An aspartate, sitting in a short loop where a helix ends and a strand is about to begin, was the landmark of this site. The target was a polymerase nucleotidyl transferase domain-containing protein from Cyanophyceae, and the binder was a nanobody. All structures here were modelled, and every effect on binding was judged from the predicted interface, with nothing measured.

Target sequence: MKPVLPNALSPVLKPLKQYLQEHYQDRLNQVVLFGSHARQQATENSDIDILVVLDDPVDASAEGRRTSEFIAQLCLEHDLLISCLFLPTSRYQTENSPLLRNIRQEGIVL

Starting nanobody: QVQLVESGGGLVQAGGSLRLSCAASGSIISNYHMGWYRQAPGKQRELVAAIFKTGITWYADSVKGRFTLSRDNAKNTVYLQMNSLKPEDTAVYYCNVYDSEQYWGQGTQVTVSS

Predicted complex (target, then binder):
């Protein structure tokens, strides 16, 4: 059974996906909601956890800086917290860490 | 209804400091994220700094290391300490809160002379 995207998050996740598509274009492989919101276990203070998979190479700190203004503004506008994790496609496809296993099992591709 | 009042702006020489205040009424600011924006003549309004309800702060790269945002919950007030000011910091500064809709203050002018 595929996880279902929480409807309450659509006003945030749609502009976020659109921004990432415009910013990264063909480098953008996938955007995945994970963590407590994907498990439907989120509380009112839970972060919205987002995995951003980009074509190699990826400097996660640099990508975080490049997107931080948009993310901060989106958080302010919606009274939410968004946490983005940037990962290269090569690691997403091959790495078998507990985190990535959980994302593959519970994550919602946006 | 939320009201926001900015103060603390003025004229300062480059390298100087100012502290901006944003006093809120009609809402308890510790329950919400708050931001400082600025708008220079002929430019779009830009987000400068934010303090989230968790206490986490965010700063634009252009001000990081020079500006510090803090919150006094007892006074329902957010402060922006602006150090090492540069002429390019000249703008009208606005505070903002989202409480069902966006609320803005009237703005306070900051002018940095070279």
């Amino acid at each position: 059974m595929k996880p279902v995207l929480p409807n309450a998050l659509s006003p945030v996740l749609k502009p976020l996906k659109q921004y990432l598509q415009e910013h990264y274009q063909d480098r953008l492989n996938q955007v995945v909601l994970f963590g407590s919101h994907a498990r439907q276990q989120a509380t009112e203070n839970s972060d919205i956890d987002i995995l951003v998979v980009l074509d190699d190479p990826v400097d996660a700190s640099a990508e975080g800086r490049r997107t931080s203004e948009f993310i901060a503004q989106l958080c302010l506008e919606h009274d939410l917290l968004i946490s983005c994790l940037f990962l290269p496609t090569s690691r997403y496809q091959t790495e078998n860490s507990p985190l990535l296993r959980n994302i593959r099992q519970e994550g919602i591709v946006l | 209804q939320v009201q926001l009042v900015e103060s603390g702006g003025g004229l300062v020489q480059a390298g100087g400091s100012l502290r901006l205040s944003c006093a809120a009424s009609g809402s308890i600011i510790s329950n919400y994220h708050m931001g400082w924006y600025r708008q220079a003549p002929g430019k779009q309004r830009e987000l400068v700094a934010a303090i989230f309800k968790t206490g986490i702060t965010w700063y634009a790269d252009s001000v990081k290391g020079r500006f510090t945002l803090s919150r006094d919950n007892a006074k329902n007030t957010v402060y922006l300490q602006m150090n090492s000011l540069k002429p390019e910091d000249t703008a009208v500064y606005y505070c903002n809160v989202y409480d069902s809709e966006q609320y803005w203050g009237q703005g306070t002018q900051v002018t940095v002379s070279s």

Residues are numbered sequentially along each chain, without an antibody numbering scheme. On the target, the helix carried S68 through H78, the loop held D79 and L80, and L81 lay in the strand. The nanobody covered the helix with framework L47 and with A50, F52 and W58 of CDR2, while H33, K53 and Y98 gathered around the loop. Each variant was compared with the parent sequence, meaning the best design up to that point.

The first edit was Y98F in CDR3, where the tyrosine had rested against target D79. The result was a predicted loss, and the complex could not be modelled with confidence. Only the hydroxyl had gone, which suggested that a polar tip was useful beside this acidic loop.

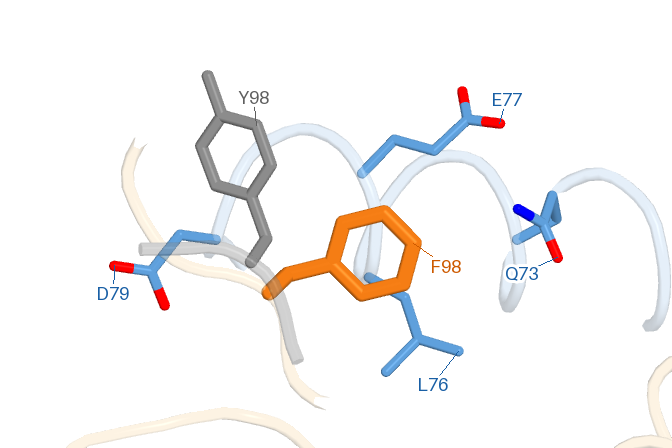
Y98F near target Q73, L76, E77 and D79, with the old side chain in gray, the new one in orange and target residues in blue. Only one of the repeated predictions is pictured each time, with dashes for its possible hydrogen bonds; the text follows the consensus of the predictions, so the two can differ.

Y98W put a larger ring in place of the same tyrosine against D79. This variant was predicted to bind worse and had no reliable pose. The broad, rigid indole may have fitted poorly at the end of the helix.

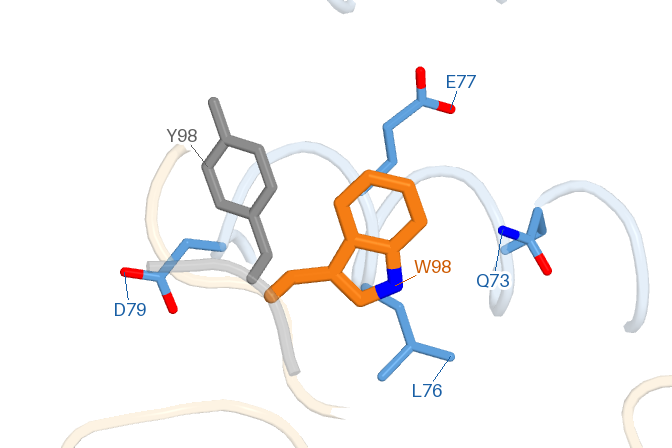
Y98W beside target L76, E77 and D79.

In CDR2, F52I replaced a phenylalanine that lay across target A72, C75, L76 and L81. Predicted affinity decreased, and the binding mode became uncertain. Isoleucine is also hydrophobic, but its shorter, branched shape probably covered this patch less well than a flat ring.

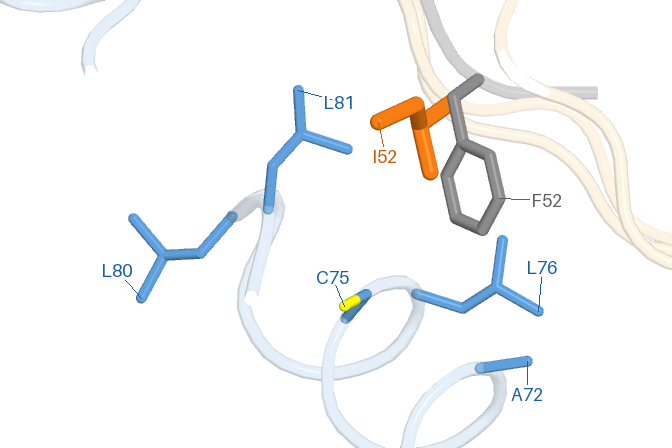
F52I, laid onto the parent's pose, with target A72, C75, L76 and L81.

H33L changed a CDR1 histidine that touched target L76, D79 and L81 and hydrogen-bonded to the backbone of L80. It underperformed in silico, with no dependable placement on the target. A leucine side chain cannot make that hydrogen bond, so it likely left a backbone group without a partner.

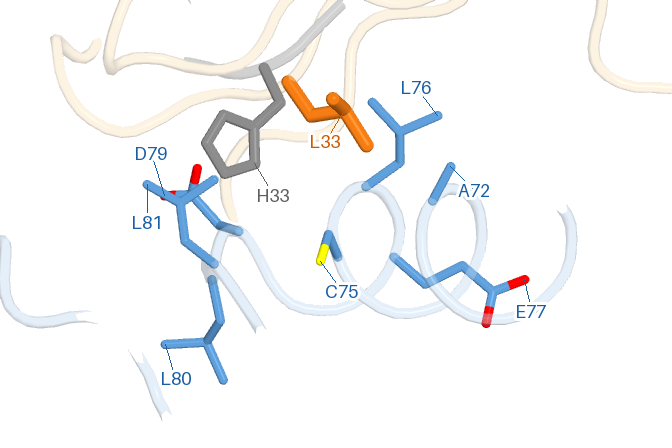
H33L, laid onto the parent's pose, with target L76, D79, L80 and L81.

Y98R exchanged the tyrosine on D79 for a long, positively charged side chain. The outcome was a predicted loss, without a trustworthy pose to explain it. Evidently a positive charge near the aspartate was not sufficient in this sequence.

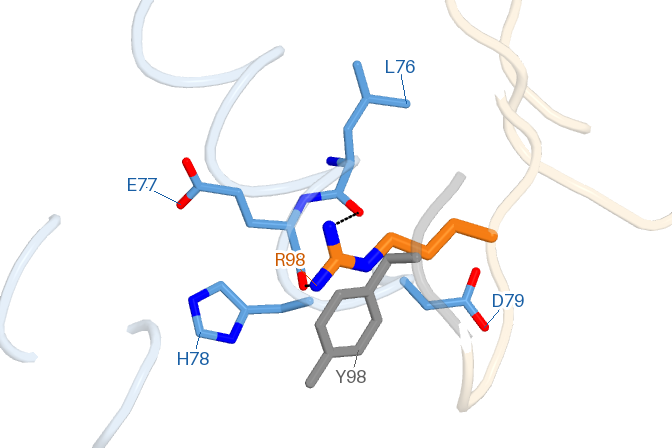
Y98R beside target E77, H78 and D79.

The next variant combined G35L, K53H and W58N. Binder G35 had only grazed target L76, K53 had formed a salt bridge with D79, and W58 had lain along S68, E69 and A72 while hydrogen-bonding to S68. It was predicted to bind worse and could not be placed confidently. Losing the charge, losing the large ring or crowding the glycine's position could each have been responsible.

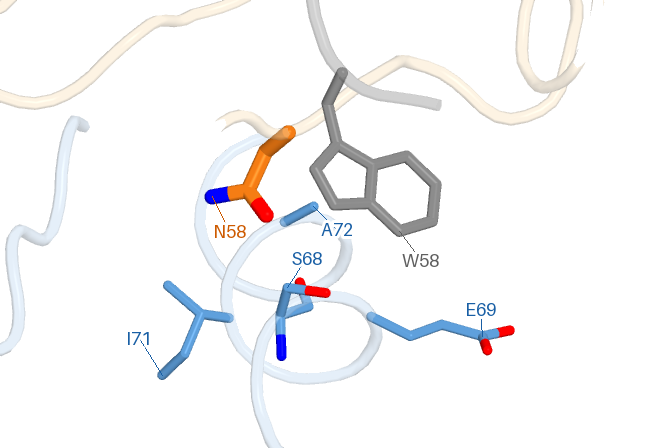
W58N with target S68, E69, I71 and A72.

G35L was also tried with F52T and Y98N, altering the glycine near L76, the ring on the hydrophobic patch and the tyrosine on D79. Predicted affinity fell, and no convincing complex emerged. Two aromatic contacts had been traded for small polar side chains, a plausible cost, though the edits could not be separated.

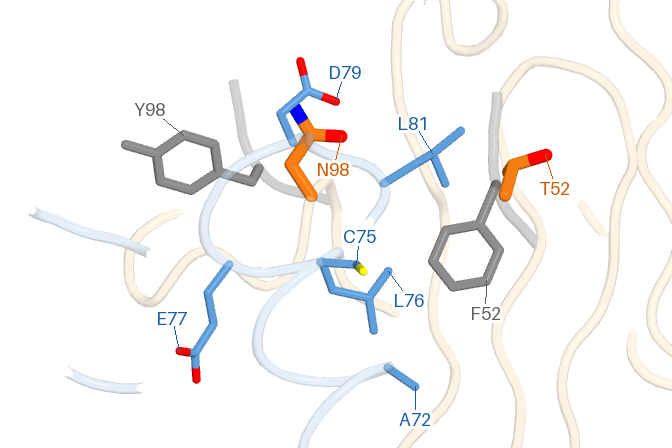
F52T and Y98N, laid onto the parent's pose, with target A72, C75, L76, D79 and L81.

Y32D altered a CDR1 tyrosine that had only brushed target D79. This gave a predicted loss and an unreliable pose. Repulsion between the two carboxylates was the simplest explanation.

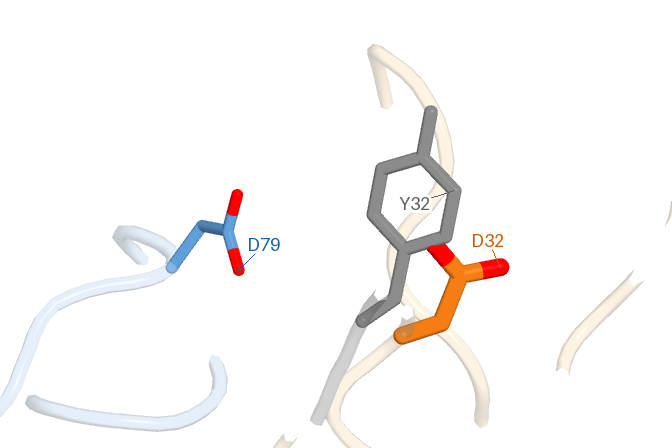
Y32D near target D79.

H33N, I56S and Q102V came together. Binder H33 had held the L80 backbone and touched L76, D79 and L81; I56 had no consistent contact, and Q102 had just reached target E77. The variant outperformed the parent sequence in silico by a wide margin, and all three edits were carried forward. N33 hydrogen-bonded to the backbone of both C75 and L80, and its own backbone bonded to D79. Around it, binder Y32 settled against D79, Y37 met L76 and K53 gained a hydrogen bond to the D79 backbone, while F52 lost touch with L76. A compact amide is well suited to backbone groups exposed at a helix end. Since neither S56 nor V102 made steady contact, N33 was the likeliest contributor, but it was never tested alone.

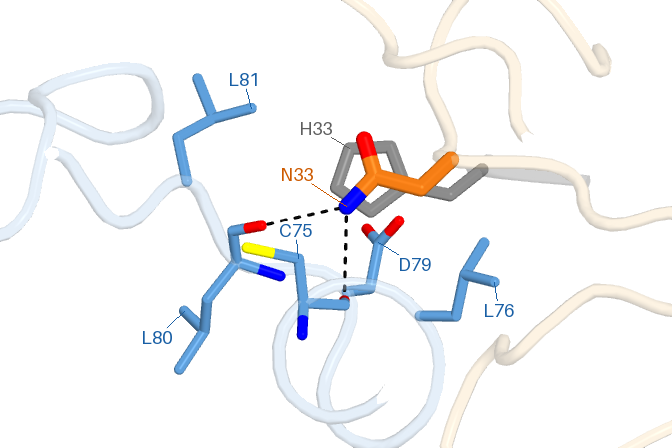
H33N with target C75, L76, D79, L80 and L81.

Y32K then replaced the tyrosine that now lay against D79. Predicted affinity increased, and this became the parent sequence. K32 kept the contact with D79, and binder V102 came to rest on target E77. No salt bridge from K32 appeared in this model, but general attraction to the acidic loop would fit both this gain and the loss with aspartate.

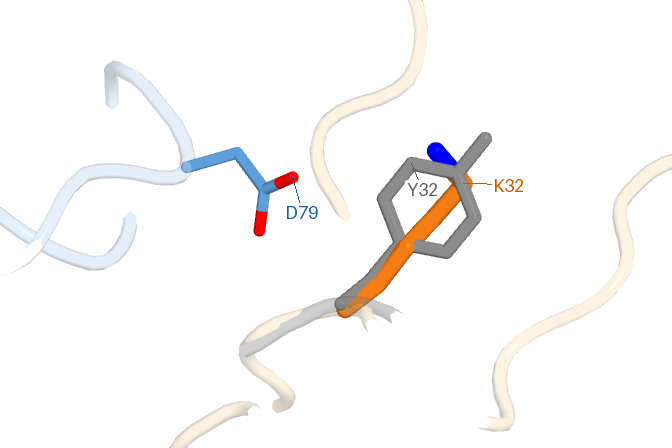
Y32K near target D79.

G35L, K53Y and Y98L were made on that background. G35 still sat at the edge of L76, K53 touched L81 and held D79 by a salt bridge and a backbone hydrogen bond, and Y98 now spanned E77, H78 and D79. The variant was predicted to bind far worse, with no credible pose. It probably suffered from stripping charge and polarity from around D79, although the added bulk at position 35 may also have hurt.

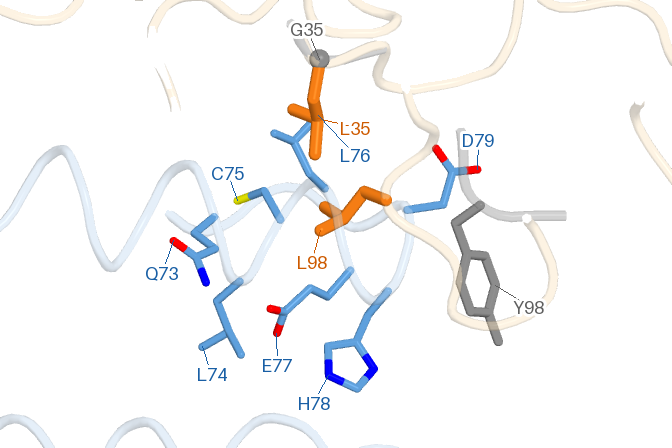
Y98L and G35L, laid onto the parent's pose, with target L76, E77, H78 and D79.

Y98I, D99T and V102Q all fell in CDR3. Y98 had covered E77 through D79, D99 had no regular partner, and V102 had touched E77. A large predicted loss followed, and the pose was uncertain. A short, branched hydrocarbon at 98 seemed a poor match for that polar stretch, but the other edits may have shared the blame.

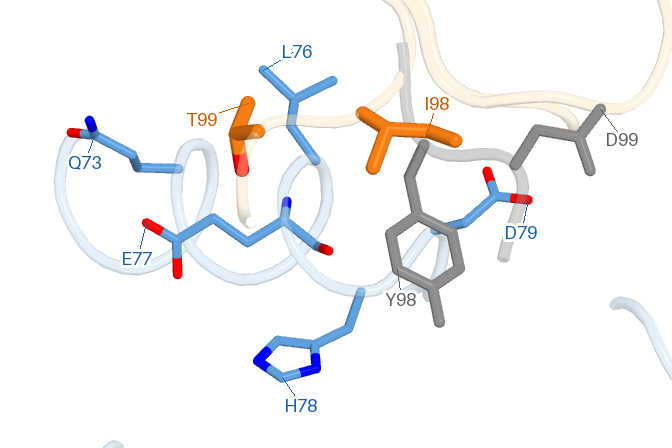
Y98I and D99T with target L76, E77, H78 and D79.

N33F, K53H and Y98R changed the asparagine bonded to the C75 and L80 backbone, the lysine paired with D79 and the tyrosine beside it. Predicted affinity dropped sharply, leaving no well-defined complex. Phenylalanine could not supply the amide's hydrogen bonds, and a mostly neutral histidine would replace the lysine poorly; either could have mattered.

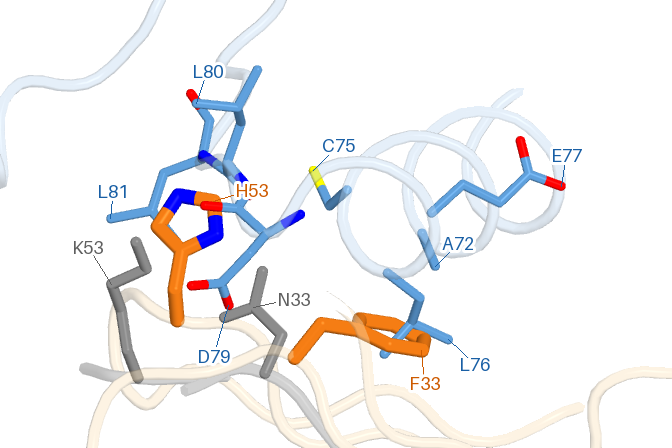
K53H and N33F, laid onto the parent's pose, with target C75, L76, D79, L80 and L81.

T57I, W58H and Y98I involved a threonine with no lasting target contact, the tryptophan on S68, E69 and A72, and the tyrosine on E77 through D79. This variant underperformed badly in silico and could not be positioned reliably. Shrinking the side chains at both ends of the helical contact may have loosened the whole grip.

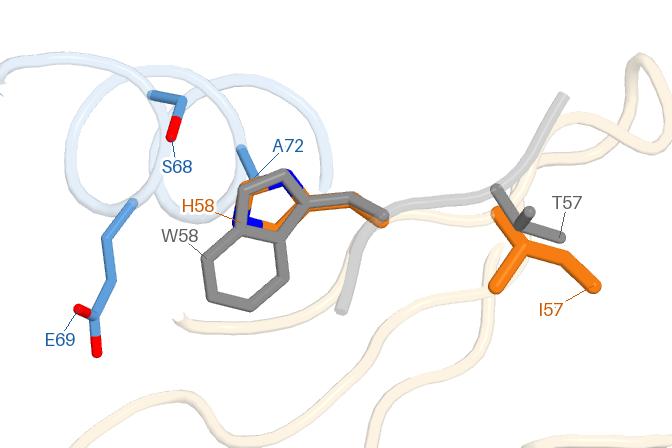
W58H and T57I with target S68, E69 and A72.

K32R, F52P and Y98H replaced the lysine on D79, the phenylalanine on A72 and C75, and the tyrosine at the helix end. The predicted loss was large, again without a dependable model. Proline would both remove the ring and constrain the CDR2 backbone, so the result said little about arginine at 32 or histidine at 98.

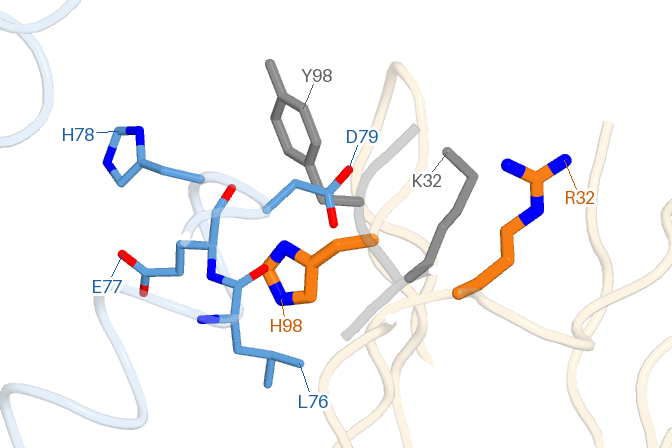
Y98H and K32R with target L76, E77, H78 and D79.

Y98K was a single edit to the tyrosine lying across E77, H78 and D79. It produced a predicted gain and was kept. K98 touched the same target residues, while the new salt bridge to D79 came from binder K32. A slim, flexible cation may have suited this acidic stretch and let its neighbour settle. Arginine had fared worse here, but it has a bulkier tip and was tested alone only in the starting sequence, so shape and background could not be disentangled.

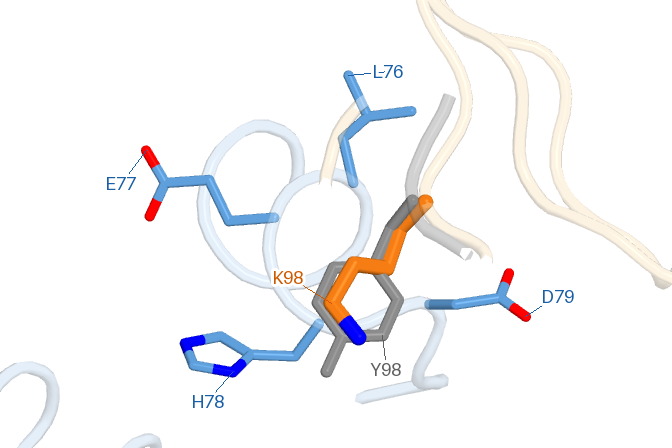
Y98K beside target L76, E77, H78 and D79.

That variant was the best of the run. Carrying Y32K, H33N, I56S, Y98K and Q102V, it had a confidently modelled interface and was predicted to bind far better than the starting nanobody.

Final nanobody: QVQLVESGGGLVQAGGSLRLSCAASGSIISNKNMGWYRQAPGKQRELVAAIFKTGSTWYADSVKGRFTLSRDNAKNTVYLQMNSLKPEDTAVYYCNVKDSEVYWGQGTQVTVSS

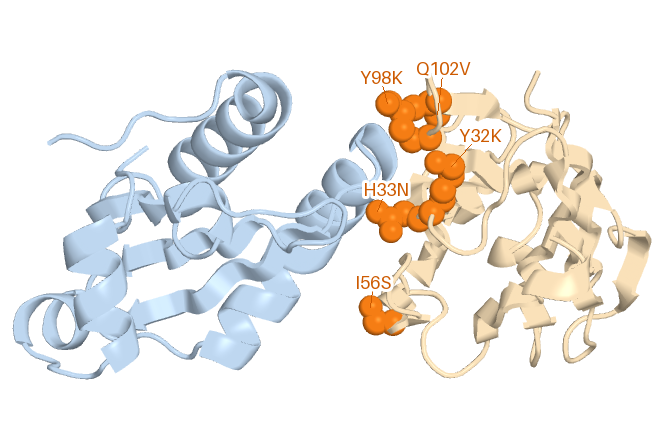
The final complex, with the target in pale blue, the binder in pale orange and side chains that differ from the start as orange spheres.

For this target, the predictions favored lysines around D79: binder K32 and K53 forming salt bridges, and K98 lying along E77, H78 and D79. They also favored a small polar side chain at 33, with asparagine bonding to the target backbone at C75 and L80, although that evidence came from a combined variant. The helix face was best served by hydrophobic cover, with F52 on A72 and C75, W58 on S68, E69 and A72, and Y37, L47 and A50 around L76.

The predictions argued against an acid at 32, a hydrophobic residue at 33, a shorter branched side chain at 52, and phenylalanine, tryptophan or, at least in the starting sequence, arginine at 98. Replacing K53 or W58, or enlarging G35 to leucine, always accompanied a predicted loss, but only alongside other edits, so those cautions were less certain.